Editing a minibinder against a Gulosibacter YraN family protein

The target is a YraN family protein from Gulosibacter.

Target sequence: MNQRIALGRRGEDLALAYLEDANYEILDRNWRCRAGEIDIIARDARYLICVEVRTRSGIGFGDPLESLTTEKLARMRDLALAWRGEHPEFSGLLRLDAIGVLLTRGGEPQLRHIVGIGARN

Starting binder sequence: MKKVKGIIILEINRDEDGNLIVRAKIKYMTKDGITIELEVQYESQDAAEAVREYFEERGFKNVEIKKVN

The predicted pose of the binder on its target:
Amino acid sequence: MNQRIALGRRGEDLALAYLEDANYEILDRNWRCRAGEIDIIARDARYLICVEVRTRSGIGFGDPLESLTTEKLARMRDLALAWRGEHPEFSGLLRLDAIGVLLTRGGEPQLRHIVGIGARN
Amino acid sequence: MKKVKGIIILEINRDEDGNLIVRAKIKYMTKDGITIELEVQYESQDAAEAVREYFEERGFKNVEIKKVN
């Protein structure tokens, strides 16, 4: 298996476990459409939540989430709306989240969850 | 429902347009040894209530809010 794909899959699995432990309901994962892919779709009592997961291994690396741009956030929003169009039973407010996973050699994983990214746009 | 004790740190700043930006952070460790840094951002004077409500829904109890500037 490609090492990058295995790293991303491990990070996504940790993100899913974290979200379930924090009482989110997982609705979909790795959802694809013509315009792109959503890593995780979840919900809580108020929100439909589109989650971007970024995973890095620890040597010489800073914040896994530093590269989230306004353009990426707009794309995430468009993809979340497309998902909702295919699932009309959901009517909650839309929220975009990011989860950064830092995998370290010999140490514990670290997970950073940023709730409600892109509120300015 | 699990209990997590901790201090939530509020960082209050203004963006380039003068809008209030409130960042609430808590760091904790799961029973499996995973370190979690949870960050929630608000643009409201009601940030304290919103922060408490968010963390209570996630199982945090007896939340203390500490403001830093």

Every structure here, and every gain, loss or tie in binding, is computed rather than measured.

The starting design is the first reference. Its Glu57, in the binder's helix, forms a salt bridge with target Arg46. How does binding shift, if at all, with E57L?

Prediction: It stays about the same, so the edit is not kept. The salt bridge goes, but Leu57 makes a backbone hydrogen bond to target Asn23, and binder Arg58 adds contacts with target Ala22 and Asp44. These may offset the loss.

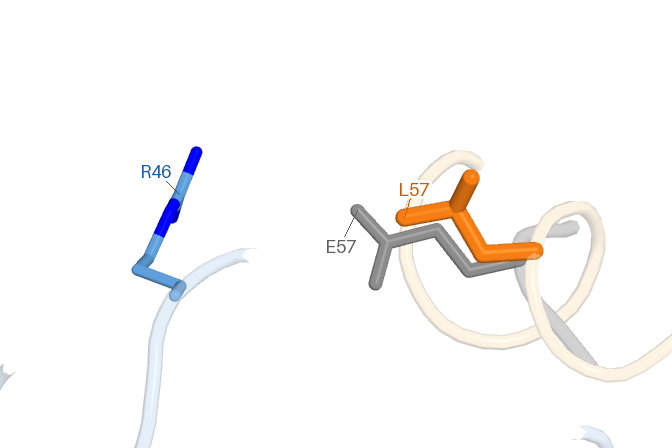
E57L beside target Arg46, with the old side chain gray, the new one orange and the target blue. Throughout, dashed lines are the polar contacts of just the one model drawn; the discussion ignores those that don't recur across predictions.

Binder Glu37, in the third strand, pairs its backbone with target Leu111 and His113 and rests against Arg112. Is E37D favourable or unfavourable for binding?

Prediction: Strongly favourable, and this variant becomes the reference. Asp37 keeps the same contacts, while binder Tyr42 now meets target Tyr47 and binder Arg58 meets target Asp44. The shorter acid may sit better beside Arg112, though its own contacts do not explain the gain.

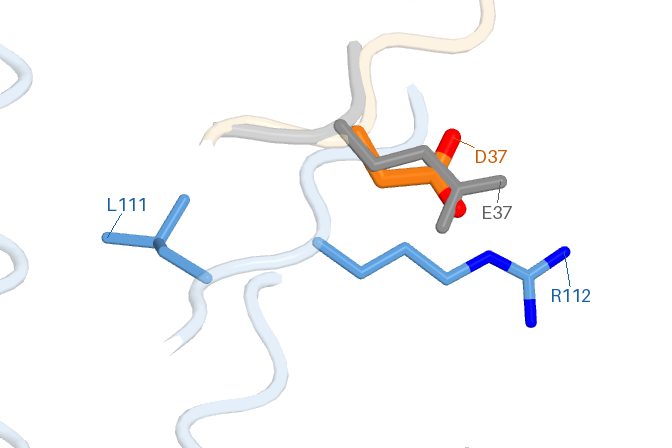
E37D with target Leu111 and Arg112.

Tyr54, in the binder's helix, hydrogen-bonds to target Tyr24 and lies against Val115. Does Y54V make the binder less effective?

Prediction: Yes, much less effective. Val54 has no lasting contact with the target, and the binder changes position, losing the Tyr42 contact with target Tyr47 and the Glu53 salt bridge to target Arg46. Valine probably fails because it has neither the ring's reach nor its hydroxyl.

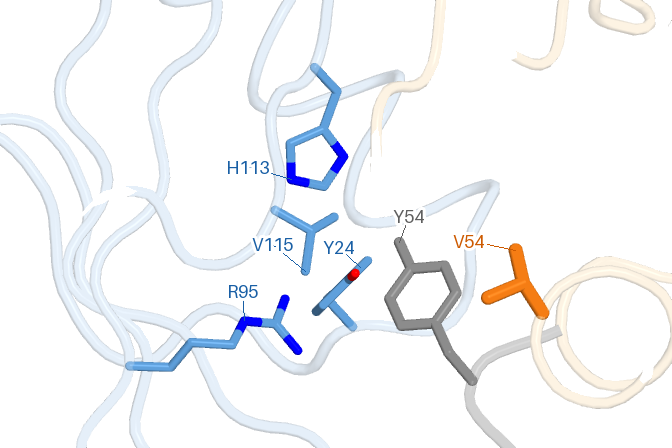
Y54V with target Tyr24, Arg95, His113 and Val115.

Lys2, in a binder loop, forms a salt bridge with target Asp21. Is the K2R variant a tighter or a looser binder than the reference?

Prediction: Much looser. Arg2 keeps the salt bridge and presses against Asp21, but binder Tyr42 parts from target Tyr47. The local contacts offer no clear reason for the decline.

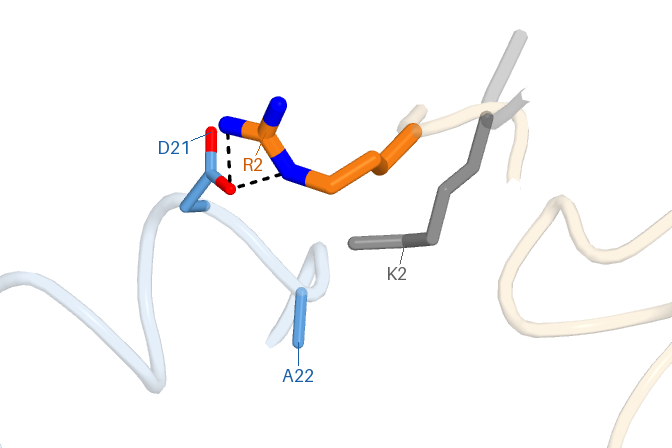
K2R with target Asp21 and Ala22.

Ile9, in the binder's first strand, has no regular contact with the target. Would the I9L variant lose grip?

Prediction: No, its grip would tighten, and it becomes the reference, carrying E37D and I9L. Leu9 also stays clear of the target, and binder Arg58 gives up a hydrogen bond to target Tyr24. The contacts do not account for the gain, which may come from packing within the binder.

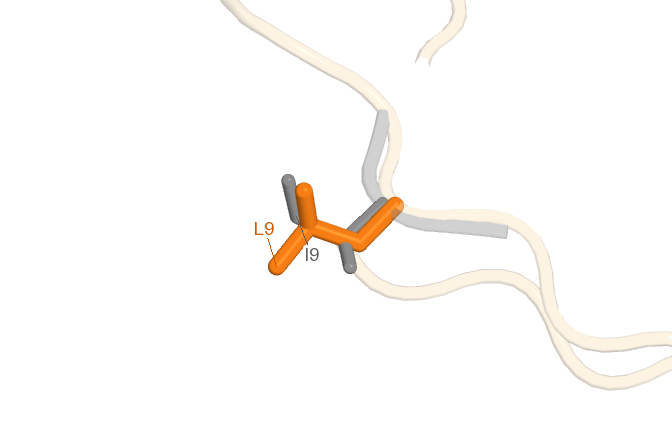
I9L, with no target residue near enough to draw.

Asn19, in the binder's second strand, makes no lasting contact with the target. With N19I, would the complex be more or less stable?

Prediction: Much less stable. The binder settles differently, with Ile19 and Asp15 meeting target Arg120 and Lys27 meeting target Glu108. Binder Thr35 loses its backbone pairing with target Pro109 and Leu111, and Lys2 loses its salt bridge. The new contacts seem a poor trade for that strand pairing.

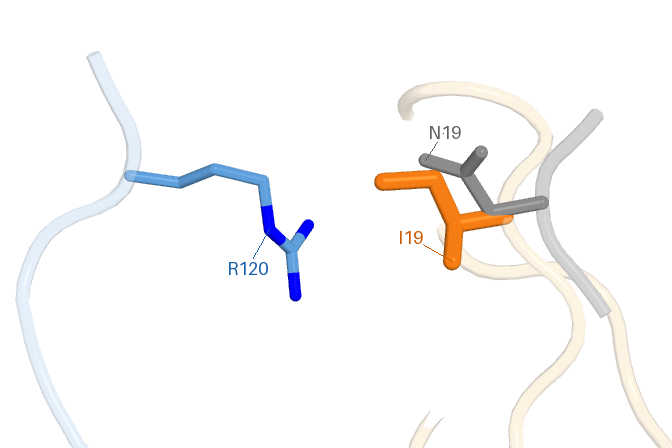
N19I with target Arg120, the old binder overlaid on the new pose.

Arg52 lies in the binder's helix and does not consistently reach the target. What does R52L do to binding?

Prediction: It shifts sharply downward. Leu52 does not engage the target either, so the contacts leave this unexplained. Replacing a charge with a hydrophobic group may disturb the binder itself.

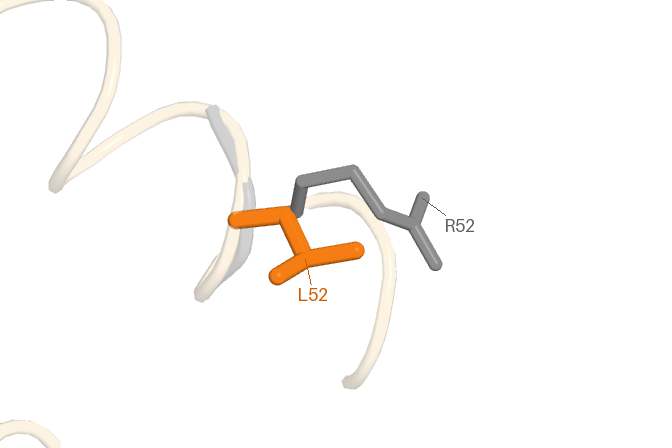
R52L, with no target residue near enough to draw.

Binder Arg58, also in the helix, forms a salt bridge with target Asp44, hydrogen-bonds to the backbone of Ala22 and nestles against both and Tyr24, although the like-charged target Arg95 is close. Is R58M favourable or unfavourable?

Prediction: Strongly unfavourable. Met58 only grazes target Tyr18 and Ala22, and binder Lys2 and Tyr42 lose contacts too. Methionine is long but cannot supply arginine's charge or hydrogen bonds, which apparently outweigh any repulsion from Arg95.

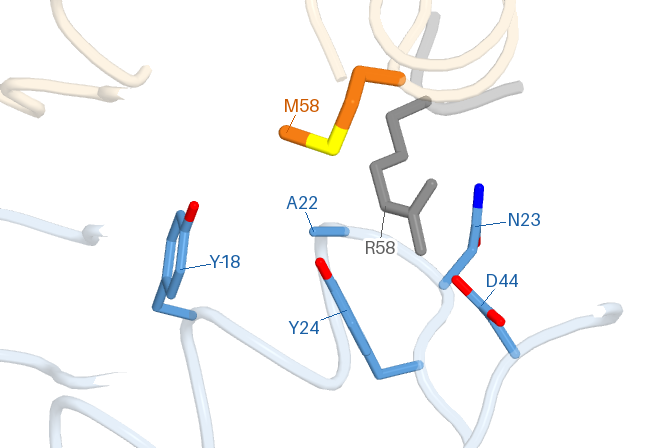
R58M with target Tyr18, Ala22, Asn23, Tyr24 and Asp44.

Gly33, in the binder's third strand, just brushes target Glu108. Does G33D make the binder less effective?

Prediction: Yes, less effective. Asp33 stays off the target and the binder moves. Its Lys27 finds target Glu108 and its Tyr28 finds Tyr18 and Asp21, but Thr35 loses its backbone pairing and Ile36 leaves target Tyr18. An acid may be unwelcome near Glu108, or the backbone may need glycine's flexibility.

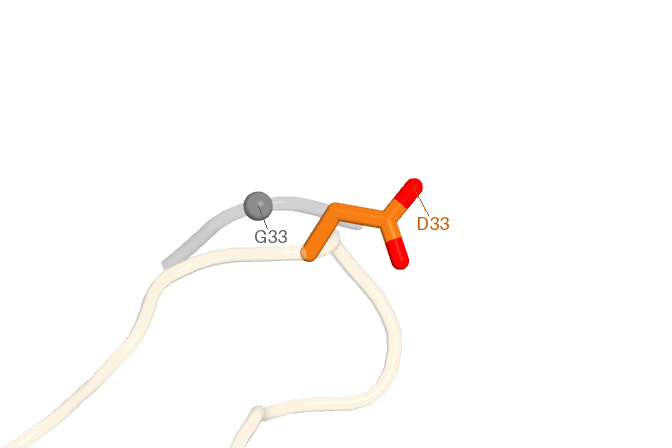
G33D, the old binder overlaid on the new pose, with no target residue near enough to draw.

Leu38, further along that binder strand, leans on target His113. Is the L38I variant tighter or looser than the reference?

Prediction: Much looser. Ile38 touches target Tyr18 instead. Binder Thr35 and Glu39 gain contacts with target Gln110 and Ile114, but Gln41 loses its backbone pairing with target Val115, and Tyr42 leaves target Tyr47 and Arg95. Branching nearer the backbone probably unsettles this end of the strand.

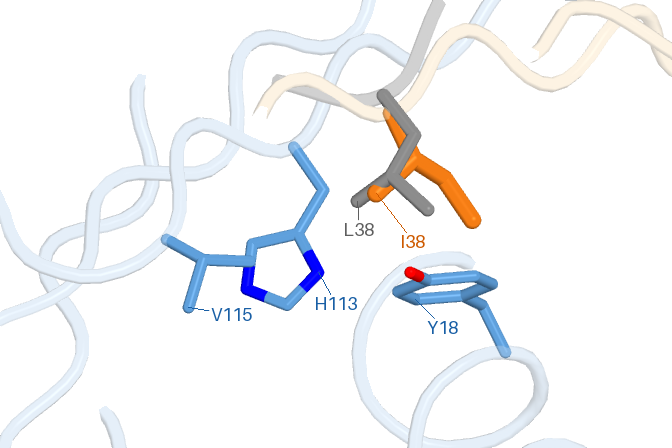
L38I with target Tyr18, His113 and Val115.

Binder Tyr42, in the same strand, lies against target Tyr47 and hydrogen-bonds to Arg95. Would the Y42V variant lose grip?

Prediction: Yes, its grip would loosen greatly. Val42 holds no contact with the target, and neighbouring Gln41 no longer pairs with target Val115. The ring and hydroxyl likely anchor the strand in a way a short hydrophobic side chain cannot.

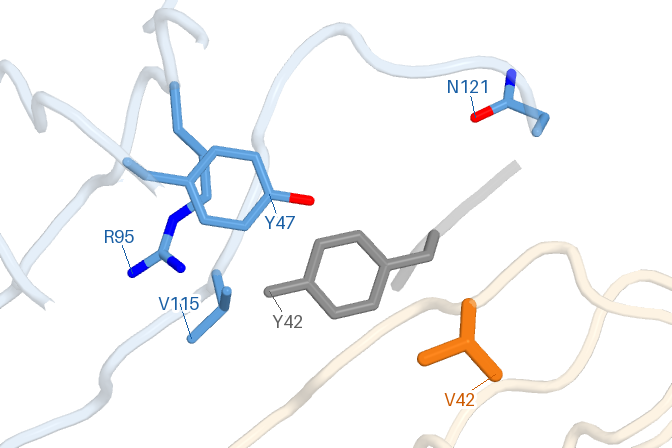
Y42V with target Tyr47, Arg95, Val115 and Asn121.

Binder Arg58 still engages target Ala22, Tyr24 and Asp44. With R58L, would the complex be more or less stable?

Prediction: Much less stable. Leu58 falls out of contact and the binder repositions, losing the Tyr42 contacts and the Glu57 backbone bond to target Asn23. As with methionine, a hydrophobic side chain appears unable to serve this polar site.

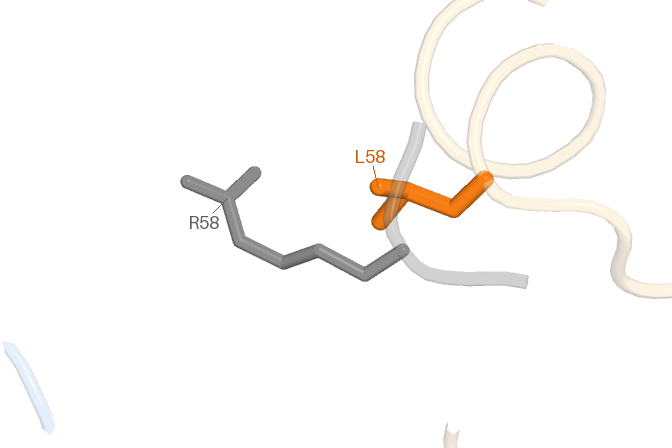
R58L, the old binder overlaid on the new pose, with no target residue near enough to draw.

In the reference, which now includes I9L, binder Lys2 both touches target Asp21 and forms a salt bridge with it. How does binding shift with K2R in this setting?

Prediction: It shifts downward. Arg2 lies against target Asp21 and Ala22 without the salt bridge. The earlier K2R variant kept that bridge and still fared poorly, so its loss cannot be the whole reason; lysine's slimmer tip may simply fit better.

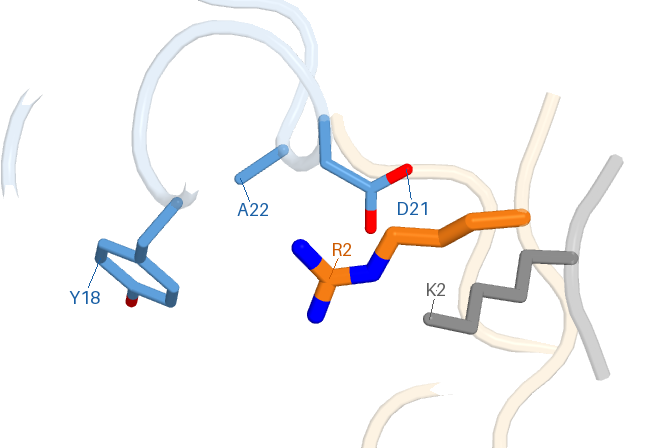
K2R with target Tyr18, Asp21 and Ala22.

Binder Asp37 pairs its backbone with target Leu111 and His113 and sits against Arg112. Is D37E favourable or unfavourable?

Prediction: Strongly unfavourable. Glu37 makes the same contacts, while binder Glu39 reaches target Ile114 and binder Arg58 regains its hydrogen bond to target Tyr24. The contacts again give no explanation, but the edits in both directions agree in favouring the shorter acid.

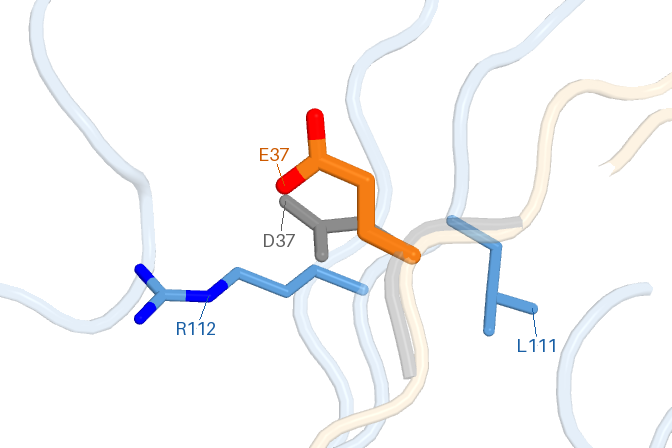
D37E with target Leu111 and Arg112.

Val40, in the binder's third strand, rests on target Val115. Does V40I make the binder less effective?

Prediction: Yes, far less effective. Ile40 still touches Val115, but binder Tyr42 loses target Tyr47 and Arg95. The extra carbon may crowd a snug site and lever Tyr42 away.

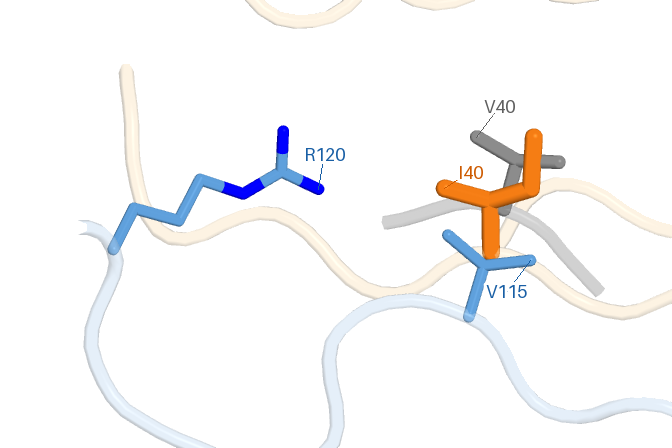
V40I with target Val115 and Arg120.

Binder Gln41 pairs its backbone with target Val115. Is the Q41N variant tighter or looser than the reference?

Prediction: Tighter, and it becomes the reference, carrying E37D, I9L and Q41N. Asn41 keeps the pairing and adds a side-chain hydrogen bond to the backbone of Val115. Binder Asp46 also gains a salt bridge with target Arg46, and binder Glu57 engages target Ala45. The shorter side chain probably holds its amide at a better distance from the target backbone.

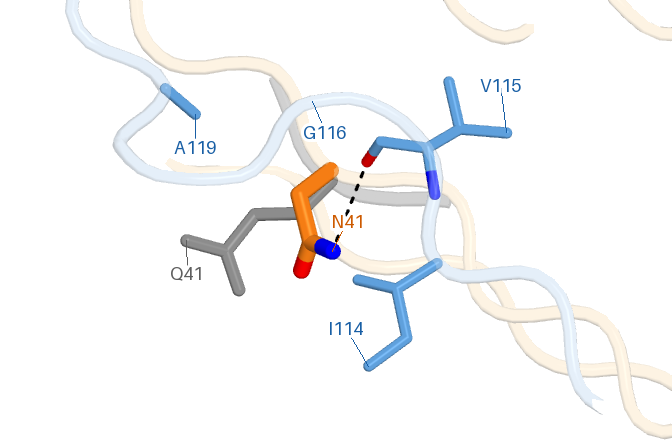
Q41N with target Ile114, Val115, Gly116 and Ala119.

In this reference, binder Arg58 retains its salt bridge with target Asp44 and its contacts with Ala22 and Tyr24, with target Arg95 nearby. Would the R58E variant lose grip?

Prediction: Yes, its grip would loosen greatly. Glu58 has no lasting contact, even with Arg95. Binder Met1 and Glu39 pick up target Ala22 and Ile114, but Lys2 and Tyr42 lose their partners. Like methionine and leucine, glutamate cannot replace arginine's polar bonds, and it may also repel Asp44.

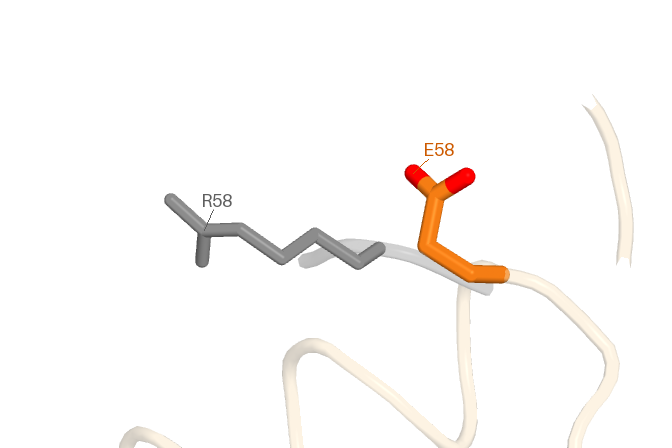
R58E, the old binder overlaid on the new pose, with no target residue near enough to draw.

The best design overall carries I9L, E37D and Q41N. It is predicted to bind far better than the starting design, and its interface is modelled with confidence.

Final binder sequence: MKKVKGIILLEINRDEDGNLIVRAKIKYMTKDGITIDLEVNYESQDAAEAVREYFEERGFKNVEIKKVN

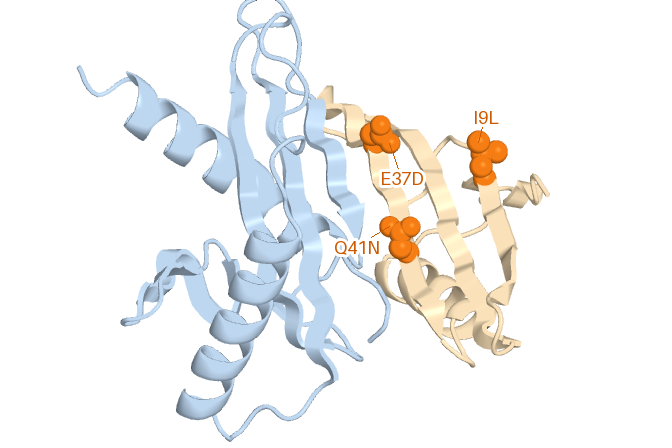
The whole final complex, with the target pale blue, the binder pale orange and the side chains that differ from the start as orange spheres.

The predictions favour a binder whose third strand pairs with the target's strand from Leu111 to Val115, through binder positions 35, 37, 39 and 41. Short polar side chains do best at two of these: aspartate at 37, beside target Arg112, and asparagine at 41, bonding to the backbone of target Val115. Binder Glu39 supplies a salt bridge to Arg112. The hydrophobic positions in between appear to need an exact shape, with Leu38 against target His113 and Val40 against Val115 each preferred to isoleucine.

They also favour tyrosine at binder position 42, meeting target Tyr47 and Arg95, and at 54, meeting target Tyr24 and Val115. Arginine at 58, bonding to target Asp44 and Ala22, beats every replacement tried, and lysine at 2 suits target Asp21 better than arginine does. Position 57 tolerates leucine, while away from the interface Leu9 and Arg52 are preferred for reasons the contacts do not reveal.

The changes to avoid, by these predictions, are shrinking either tyrosine to valine, making position 58 hydrophobic or acidic, and introducing isoleucine at 19 or aspartate at 33. New contacts do not appear to compensate when an edit breaks the strand pairing or dislodges binder Tyr42.